Replacements in a nanobody against a diatom GrpE homolog

Target, a GrpE protein homolog from Bacillariophyta: MLDALDNFDRAFGSVEAESDFEKEVEAKYKAAYDLILETFKKLGVEQVETVGVEFDYEFHQAVMQKPSEEYEEGIVCEELAKGFKLNDQLIRAAMVVVAV

Starting nanobody: EVQLVESGGGLVRAGGSLRLSCAASLRTSDIEFLVYGWFRQDPGKEREFVAAISSDGSITSYPDSVKGRFTISKDNARNAVYLQMNNLKPEDTAVYYCAVLVLVLSSDELSLYWGQGTQVTVSS

Backbone model:
């Protein structure tokens, strides 16, 4: 108990400590999410890849298109909702924005 | 919130069959079921994947250790998932757990729910 609180207190010694705390909290939520996915990956469950990959009508549903400075035409530039697949077969399409 | 209740476990001799059931109850529309799974666990060991089925029932998955002997199925009308276990072996003895992976729509977050477990004992 106190060791965890001591480490926590050291993270908050400055203005950067508040930023570090926010990063630590975000990392803990990400780790919990990944642990759930790892459990189901053994069953063959995977999240559909989105931002930065070429739009794939099999796994993506394009909700809208928008100009993007970061991504070329036809590349997914934003994820609006997560998609999932089981053994490379679609369970739920990812809802995405595609760059034009 | 999701509640899972397993049933159908028991004692059976080697070569026999058992059918496990898992009834799921849901009281909110904020959740989308993605995958149901069956896991099993020997005392002191991690839970082992046994079978999975997509929420619409169209996709199934099994490890090699049970492939051809176990069949997962879903009854959409009863909101129930089943595990038919045939040609049971002593090494199949374990506590069997139903699990479901859901997506919480409002937060776009995954959540995992487990049942209480049901004992399966296979005697030689």
């Amino acid at each position: 108990m106190l060791d965890a609180l001591d480490n926590f207190d050291r993270a908050f010694g400055s203005v950067e400590a508040e930023s570090d705390f926010e990063k630590e909290v975000e990392a803990k939520y990400k780790a919990a999410y990944d642990l759930i996915l790892e459990t189901f990956k053994k069953l063959g469950v995977e999240q559909v890849e989105t931002v930065g990959v070429e739009f794939d009508y099999e796994f993506h549903q394009a909700v809208m298109q928008k100009p993007s400075e970061e991504y070329e035409e036809g590349i997914v530039c934003e994820e609006l909702a997560k998609g999932f697949k089981l053994n490379d077969q679609l369970i739920r399409a990812a809802m995405v924005v595609v760059a034009v | 919130e999701v509640q899972l209740v397993e049933s159908g476990g028991g004692l059976v001799r080697a070569g026999g069959s058992l059918r496990l059931s898992c009834a799921a109850s849901l009281r909110t529309s904020d959740i989308e079921f993605l995958v149901y799974g069956w896991f099993r666990q020997d005392p002191g060991k991690e839970r082992e994947f046994v079978a999975a089925i997509s929420s619409d029932g169209s996709i199934t998955s099994y490890p090699d250790s049970v492939k051809g002997r176990f069949t997962i199925s879903k009854d959409n009308a009863r909101n129930a998932v089943y595990l038919q276990m045939n040609n049971l072996k002593p090494e199949d003895t374990a506590v069997y757990y139903c699990a479901v992976l859901v997506l919480v729509l409002s937060s776009d977050e995954l959540s995992l729910y487990w049942g209480q477990g049901t004992q399966v004992t296979v005697s030689s």

Numbering runs sequentially along each chain and follows no antibody scheme. Nothing here is measured in a lab: both the structures and the effects on binding are computed.

The target site combines a hydrophobic helical face (Tyr33, Ile36, Phe40, Leu43) with strands bearing Val45, Phe84 and Leu86, and includes the positively charged Lys82 and Arg92. The starting binder covers the nonpolar surface mainly with CDR1 Leu34 and Val35, CDR2 Ile59, framework Phe39 and Phe49, and CDR3 Leu101, Leu103, Leu110 and Leu112. Binder Glu32 and Asp108 form salt bridges with target Arg92 and Lys82, respectively.

1. The predicted effect of Glu32Pro with Leu101Phe is reduced target engagement relative to the starting design. Before the replacements, binder Glu32 pairs with target Arg92 and binder Leu101 rests against target Phe40. The mutant has no reliable pose from which to read new contacts. Proline removes the charge and constrains CDR1, while phenylalanine adds bulk, so either could be responsible.

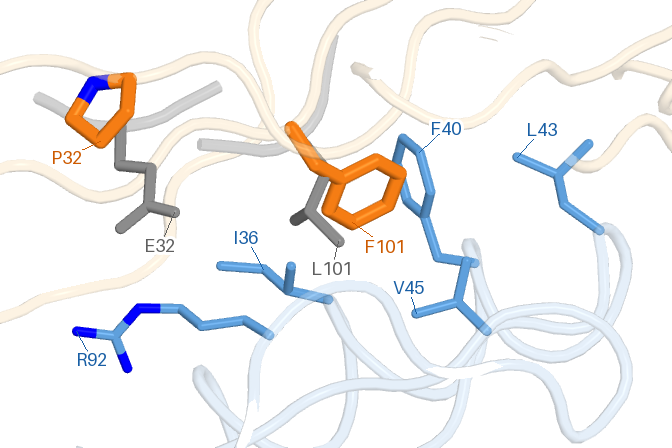
Leu101Phe and Glu32Pro are overlaid on the earlier pose, with old side chains in gray, new ones in orange, and target residues including Phe40 and Arg92 in blue. Here and below, any dashes link polar atoms that lie close in one sampled model; a bond that most other predictions lack is treated as absent in the text.

2. The mutant with Ser58Gly and Leu105Glu is classed as reducing predicted affinity. Binder Ser58 in CDR2 has no consistent partner, and Leu105 in CDR3 only grazes target Arg92. A glutamate might pair with that arginine, but the mutant cannot be placed with confidence. Such sparse contacts do not explain the loss.

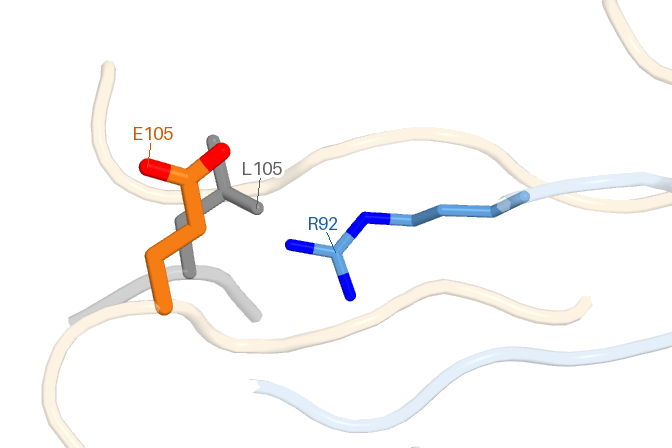
Leu105Glu is shown with target Arg92.

3. Leu101Tyr is assessed alone, and its predicted binding is weaker than that of the starting design. The leucine lies against target Phe40, whereas the tyrosine mutant has no well-defined pose. A larger, rigid ring with a polar hydroxyl probably fits this hydrophobic spot less well.

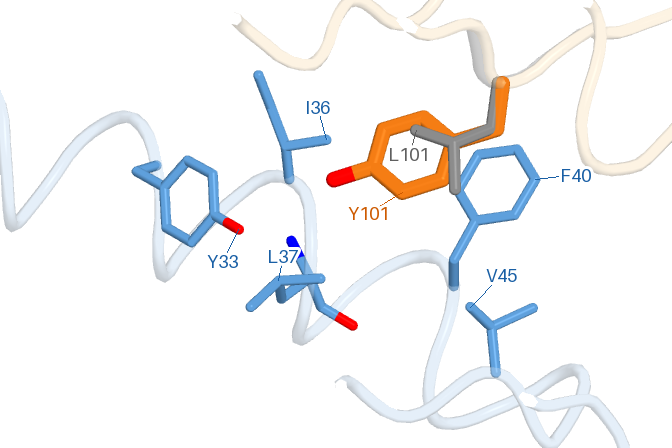
Leu101Tyr is overlaid on the earlier pose, with target Ile36, Leu37, Phe40 and Val45.

4. If you make Leu110Phe and Leu112Ile, predicted binding goes down. In CDR3, Leu110 contacts target Tyr33 and Phe84, and Leu112 contacts target Ile36 and Phe40; the mutant's placement is uncertain. Both replacements stay hydrophobic, which suggests a problem of shape, though it cannot be assigned to either one. The starting sequence remains the best design so far.

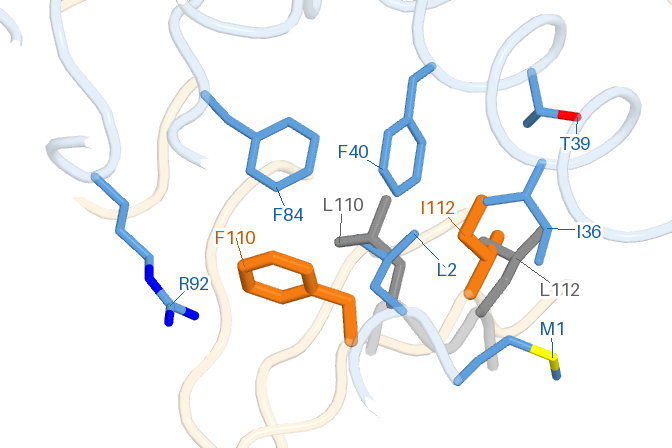
Leu110Phe and Leu112Ile are shown with target residues including Ile36, Phe40 and Phe84.

5. The predicted effect of Leu34Ile with Ser111Asp is improved engagement. Binder Ile34 keeps the leucine's contact with target Phe84 and adds Ile91. In CDR3, where Ser111 has no lasting contact, Asp111 touches target Asp3 and hydrogen-bonds to target Tyr33. The pose also shifts, bringing binder Glu32, Phe39 and Phe49 against target Arg92, Ile36 and Thr39, respectively. The gain may come from the branched side chain, the hydrogen bond or the overall reseating. Both replacements are carried forward.

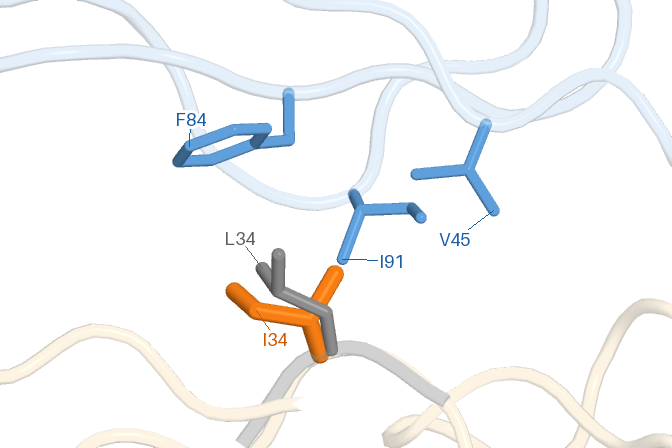
Leu34Ile is shown with target Val45, Phe84 and Ile91, the old binder being overlaid on the new pose.

6. The Ser61Gln mutant is classed as enhancing predicted affinity over the best design so far. In the starting pose, this CDR2 serine hydrogen-bonds to target Asn87 and the Leu43 backbone, but after the shift it only brushes Leu43. Glutamine restores the backbone hydrogen bond and also leans against Leu43, probably because its longer side chain spans a gap that serine no longer can. Gln61 is kept.

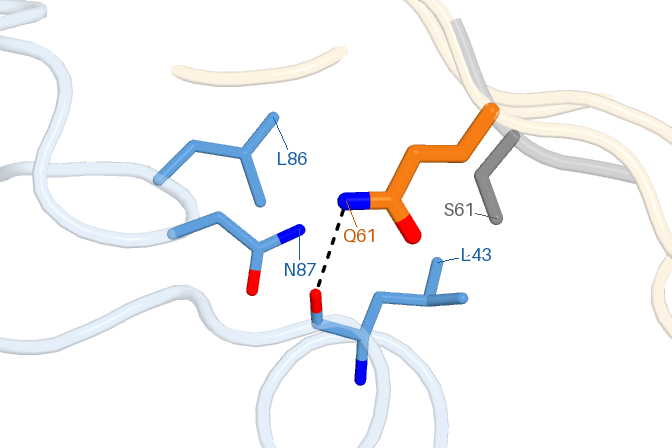
Ser61Gln is shown with target Leu43, Leu86 and Asn87.

7. Ile34Leu with Leu101Ser is assessed here, and its predicted binding is far weaker than that of the best design so far. Binder Ile34 lies on target Phe84 and Ile91, and binder Leu101 on target Phe40; no dependable pose emerges for the mutant. Serine probably leaves Phe40 poorly covered, but the return to leucine at position 34 may also contribute.

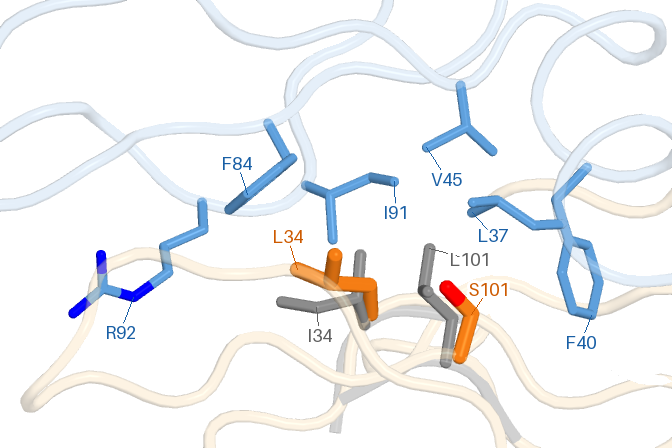
Leu101Ser and Ile34Leu are overlaid on the earlier pose, with target Phe40, Phe84 and Ile91.

8. If you make Glu32Asp, predicted binding drops sharply. Binder Glu32 both lies along target Arg92 and forms a salt bridge with it, while the mutant has no trustworthy placement. Aspartate keeps the charge but is one methylene shorter, so reach appears to matter here and a negative charge alone seems insufficient.

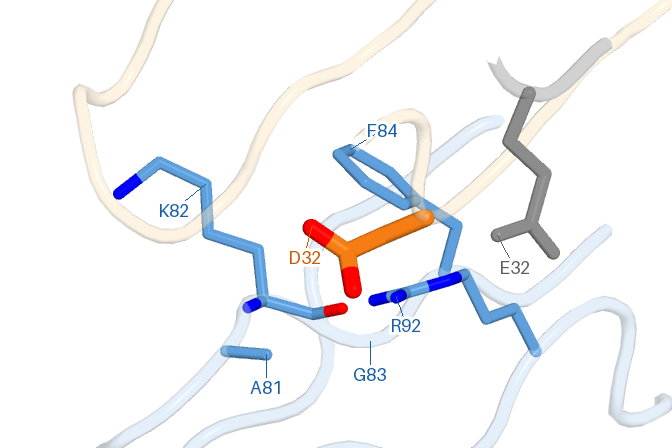
Glu32Asp is overlaid on the earlier pose, with target Lys82, Phe84 and Arg92.

9. The predicted effect of Ser107Glu with Leu110Trp is improved engagement relative to the best design so far. Binder Leu110 by now touches only target Phe84, whereas tryptophan reaches Tyr33, Leu37, Lys82 and Phe84, bridging helix and strand. Binder Ile34, Leu101 and Leu103 also gain contacts with target Arg92, Phe84 and Lys82, respectively. CDR3 position 107 has no stable partner before or after, so the broad indole ring is the likelier cause, although it is not tested alone. Both replacements are carried forward.

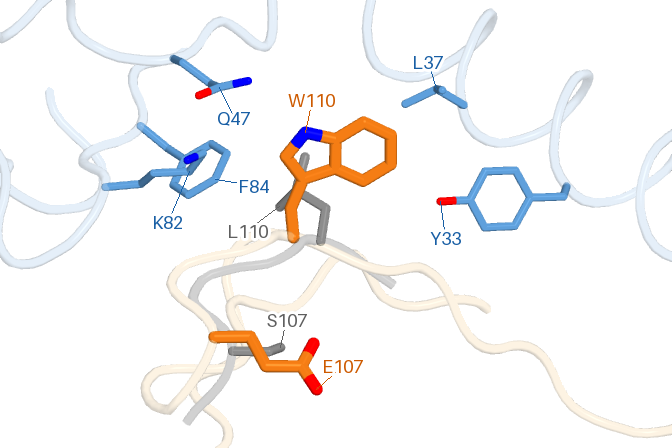
Leu110Trp and Ser107Glu are shown with target Tyr33, Leu37, Lys82 and Phe84.

10. The mutant with Ile34Arg and Leu112Asp is classed as greatly reducing predicted affinity. Binder Ile34 now sits against target Phe84, Ile91 and Arg92, and binder Leu112 against target Tyr33, Ile36, Leu37 and Phe40. The mutant's contacts cannot be determined. Both replacements put charge into largely nonpolar surroundings, where shedding water is likely to be costly, and the new arginine may also repel target Arg92.

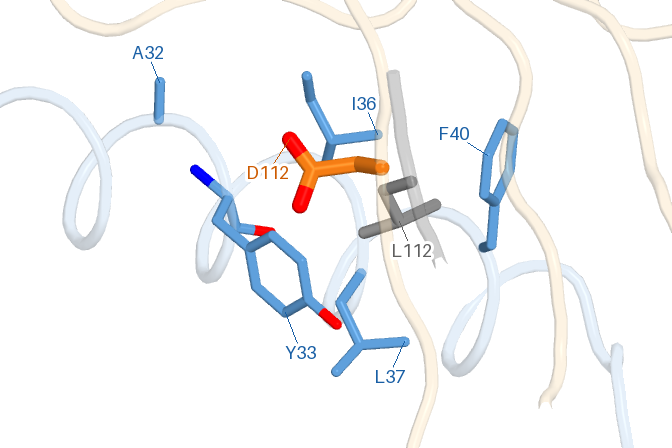
Leu112Asp is overlaid on the earlier pose, with target Tyr33, Ile36, Leu37 and Phe40.

11. Ile34Asp is assessed alone, and its predicted binding is far weaker than that of the best design so far. Aspartate could in principle pair with target Arg92, but no reliable pose supports this. The isoleucine's nonpolar contact with target Phe84, Ile91 and Arg92 seems worth more than an extra opposing charge, perhaps because binder Glu32 already supplies one.

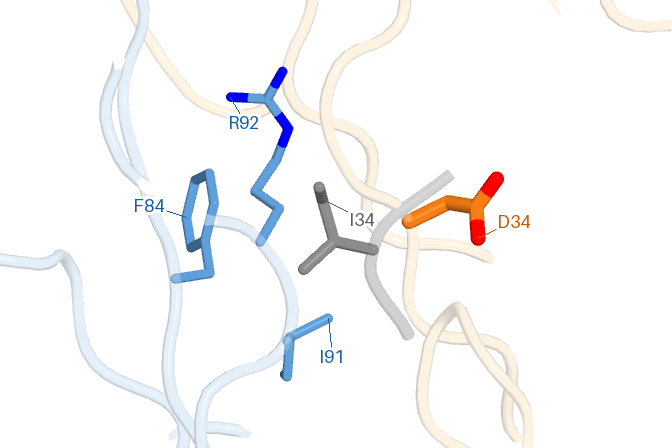
Ile34Asp is overlaid on the earlier pose, with target Phe84, Ile91 and Arg92.

12. If you make Leu103Gln and Leu112Met, predicted binding falls steeply. Binder Leu103 nestles among target Lys82, Phe84 and Arg92, while Leu112 covers the helical face; the mutant's pose is unresolved. Lysine and arginine have long aliphatic stems, which may suit leucine better than a polar amide. Methionine stays hydrophobic but is more flexible, and the two effects cannot be separated.

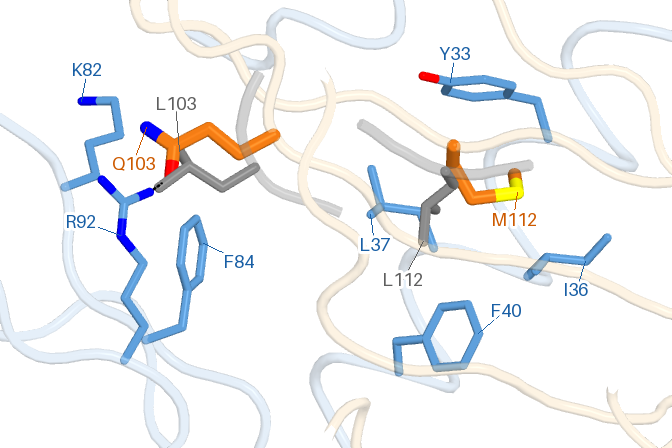
Leu112Met and Leu103Gln are shown with target residues including Ile36, Phe40, Lys82, Phe84 and Arg92.

13. The predicted effect of Leu112Arg is greatly reduced engagement. The leucine fits against target Tyr33, Ile36, Leu37 and Phe40, and with arginine the binder finds no convincing placement. This single replacement shows that position 112 is sensitive in its own right. The patch has no acidic partner, so a long, charged side chain is probably hard to bury there.

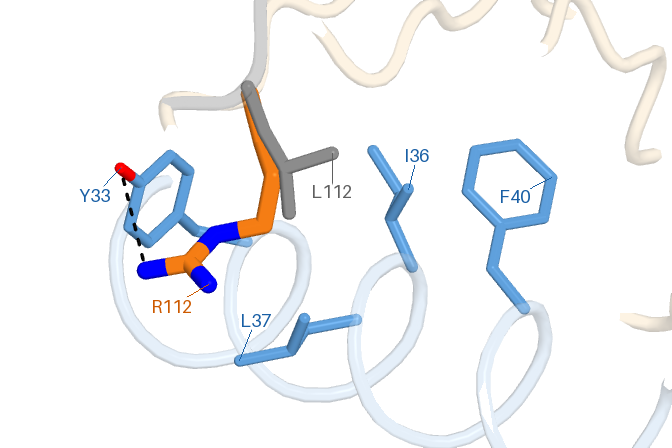
Leu112Arg is shown with target Tyr33, Ile36, Leu37 and Phe40.

14. The mutant with Ile34Tyr and Leu112Phe is classed as strongly reducing predicted affinity. The outgoing side chains cover the target's strand patch around Phe84 and its helical patch around Phe40, and the mutant is too uncertainly placed to give new contacts. Aromatic partners do not guarantee room for another ring, and one or both replacements may crowd the interface.

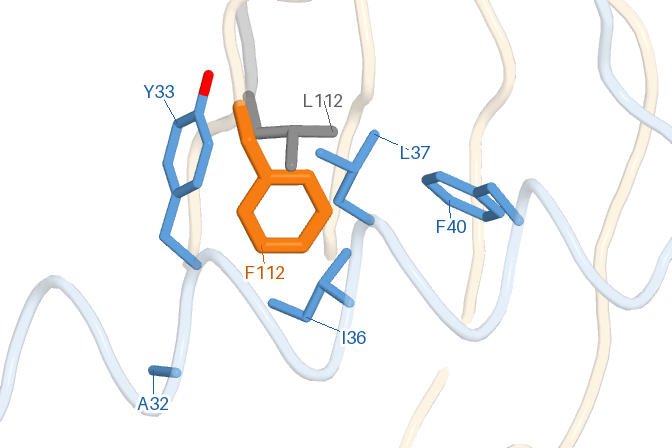
Leu112Phe is overlaid on the earlier pose, with target Tyr33, Ile36, Leu37 and Phe40.

15. Gln61Tyr with Trp110Ile is assessed next, and its predicted binding is much weaker than that of the best design so far. Binder Tyr61 touches target Leu43 and Leu86 and hydrogen-bonds to Asn87, but gives up the bond to the Leu43 backbone. Binder Ile110 keeps target Phe84 and picks up Phe8, losing Tyr33, Leu37 and Lys82. Elsewhere, binder Ile34, Ser54 and Leu101 lose contact with target Arg92, Ile91 and Phe84, respectively. Removing the indole plausibly loosens the interface, though the tyrosine may share the blame.

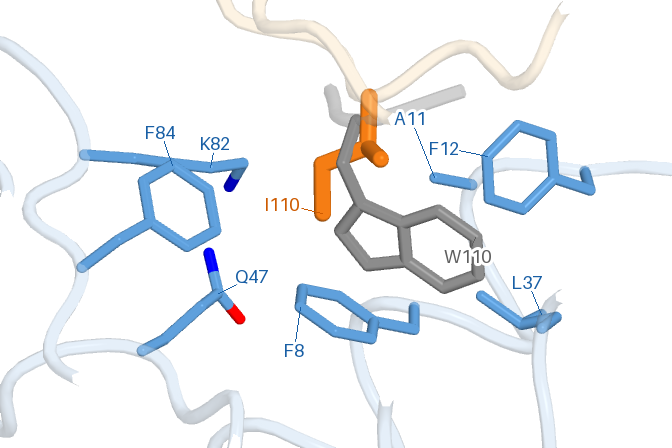
Trp110Ile is shown with target residues including Phe8, Leu37, Lys82 and Phe84.

16. If you make Val35Met and Ser55Ala, predicted binding goes far down. Binder Met35 retains the valine's contacts with target Phe40 and Val45 and adds Leu86. In CDR2, Ser55 skims target Ile91, while alanine makes no persistent contact. Meanwhile, binder Ile34, Phe39 and Ser54 part from target Arg92, Phe40 and Ile91, respectively. The longer methionine may gain its contact by propping the surfaces apart, but an effect of Ser55Ala is not excluded.

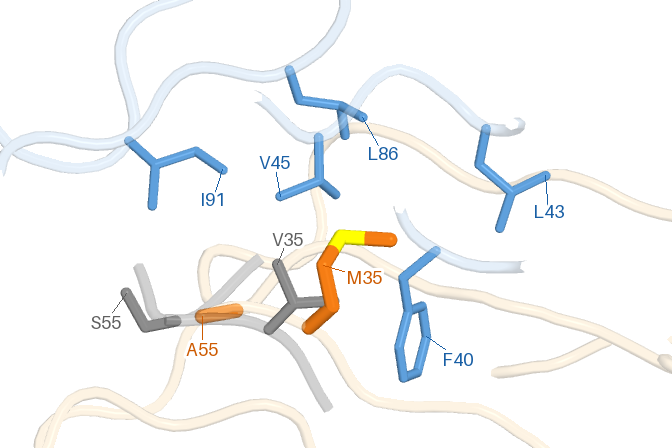
Val35Met and Ser55Ala are shown with target Phe40, Val45, Leu86 and Ile91.

17. The predicted effect of Leu101Arg with Leu103Val is a large reduction in engagement. Binder Leu101 spans target Phe40 and Phe84, and binder Leu103 meets target Lys82, Phe84 and Arg92; the mutant yields no credible pose. Arginine would bring charge into the hydrophobic center, and valine may be too short for the leucine's partners. Either could account for the drop.

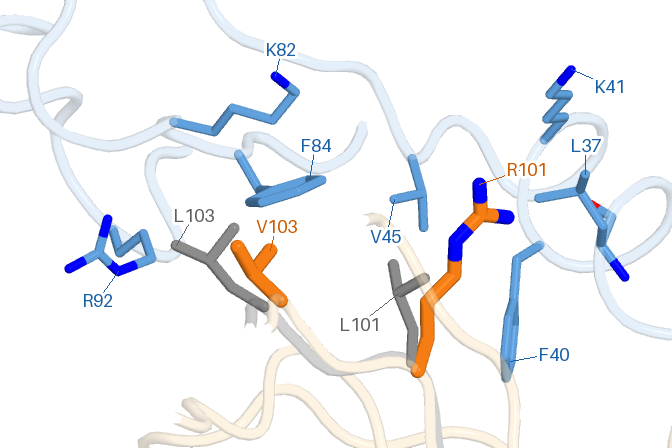
Leu103Val and Leu101Arg are overlaid on the earlier pose, with target Phe40, Lys82, Phe84 and Arg92.

The overall best is mutant 9, which carries Leu34Ile, Ser61Gln, Ser107Glu, Leu110Trp and Ser111Asp. Its interface is confidently modelled, and its predicted binding is far better than that of the starting design.

Final nanobody: EVQLVESGGGLVRAGGSLRLSCAASLRTSDIEFIVYGWFRQDPGKEREFVAAISSDGSITQYPDSVKGRFTISKDNARNAVYLQMNNLKPEDTAVYYCAVLVLVLSEDEWDLYWGQGTQVTVSS

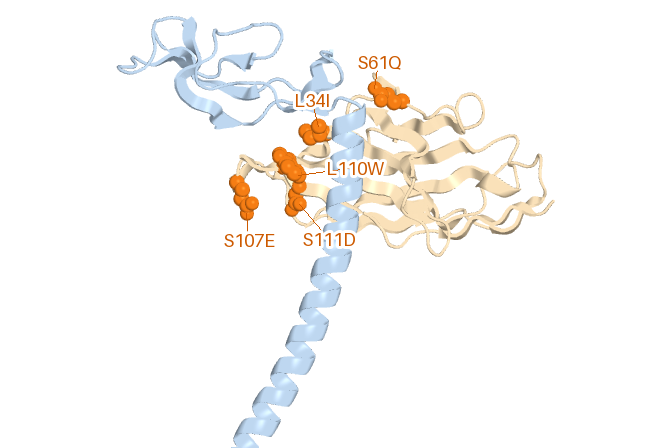
The final complex is shown with the target in pale blue, the binder in pale orange, and side chains that differ from the start as orange spheres.

The predictions favor a closely fitted hydrophobic surface across target Phe40 and Phe84. On the binder, this means aliphatic side chains at Ile34, Val35, Leu101, Leu103 and Leu112, with a broad aromatic at position 110, where tryptophan joins the helical and strand patches. Framework Phe39, Phe49 and Trp114 cover more of the target's helical face, though none is varied.

Around this core, the predictions favor polar side chains with enough reach: binder Glu32 for target Arg92, and binder Gln61 for the backbone of target Leu43. Binder Asp108 keeps its salt bridge to target Lys82 but is untested. Binder Glu107 and Asp111 show no steady contact in the final complex, so their value is uncertain.

Single replacements argue against shortening binder Glu32, and against aspartate at 34, tyrosine at 101 or arginine at 112. Paired replacements suggest, less firmly, avoiding rings at 34 and 112, a longer side chain at 35, polar or smaller residues at 101 and 103, and a smaller one at 110.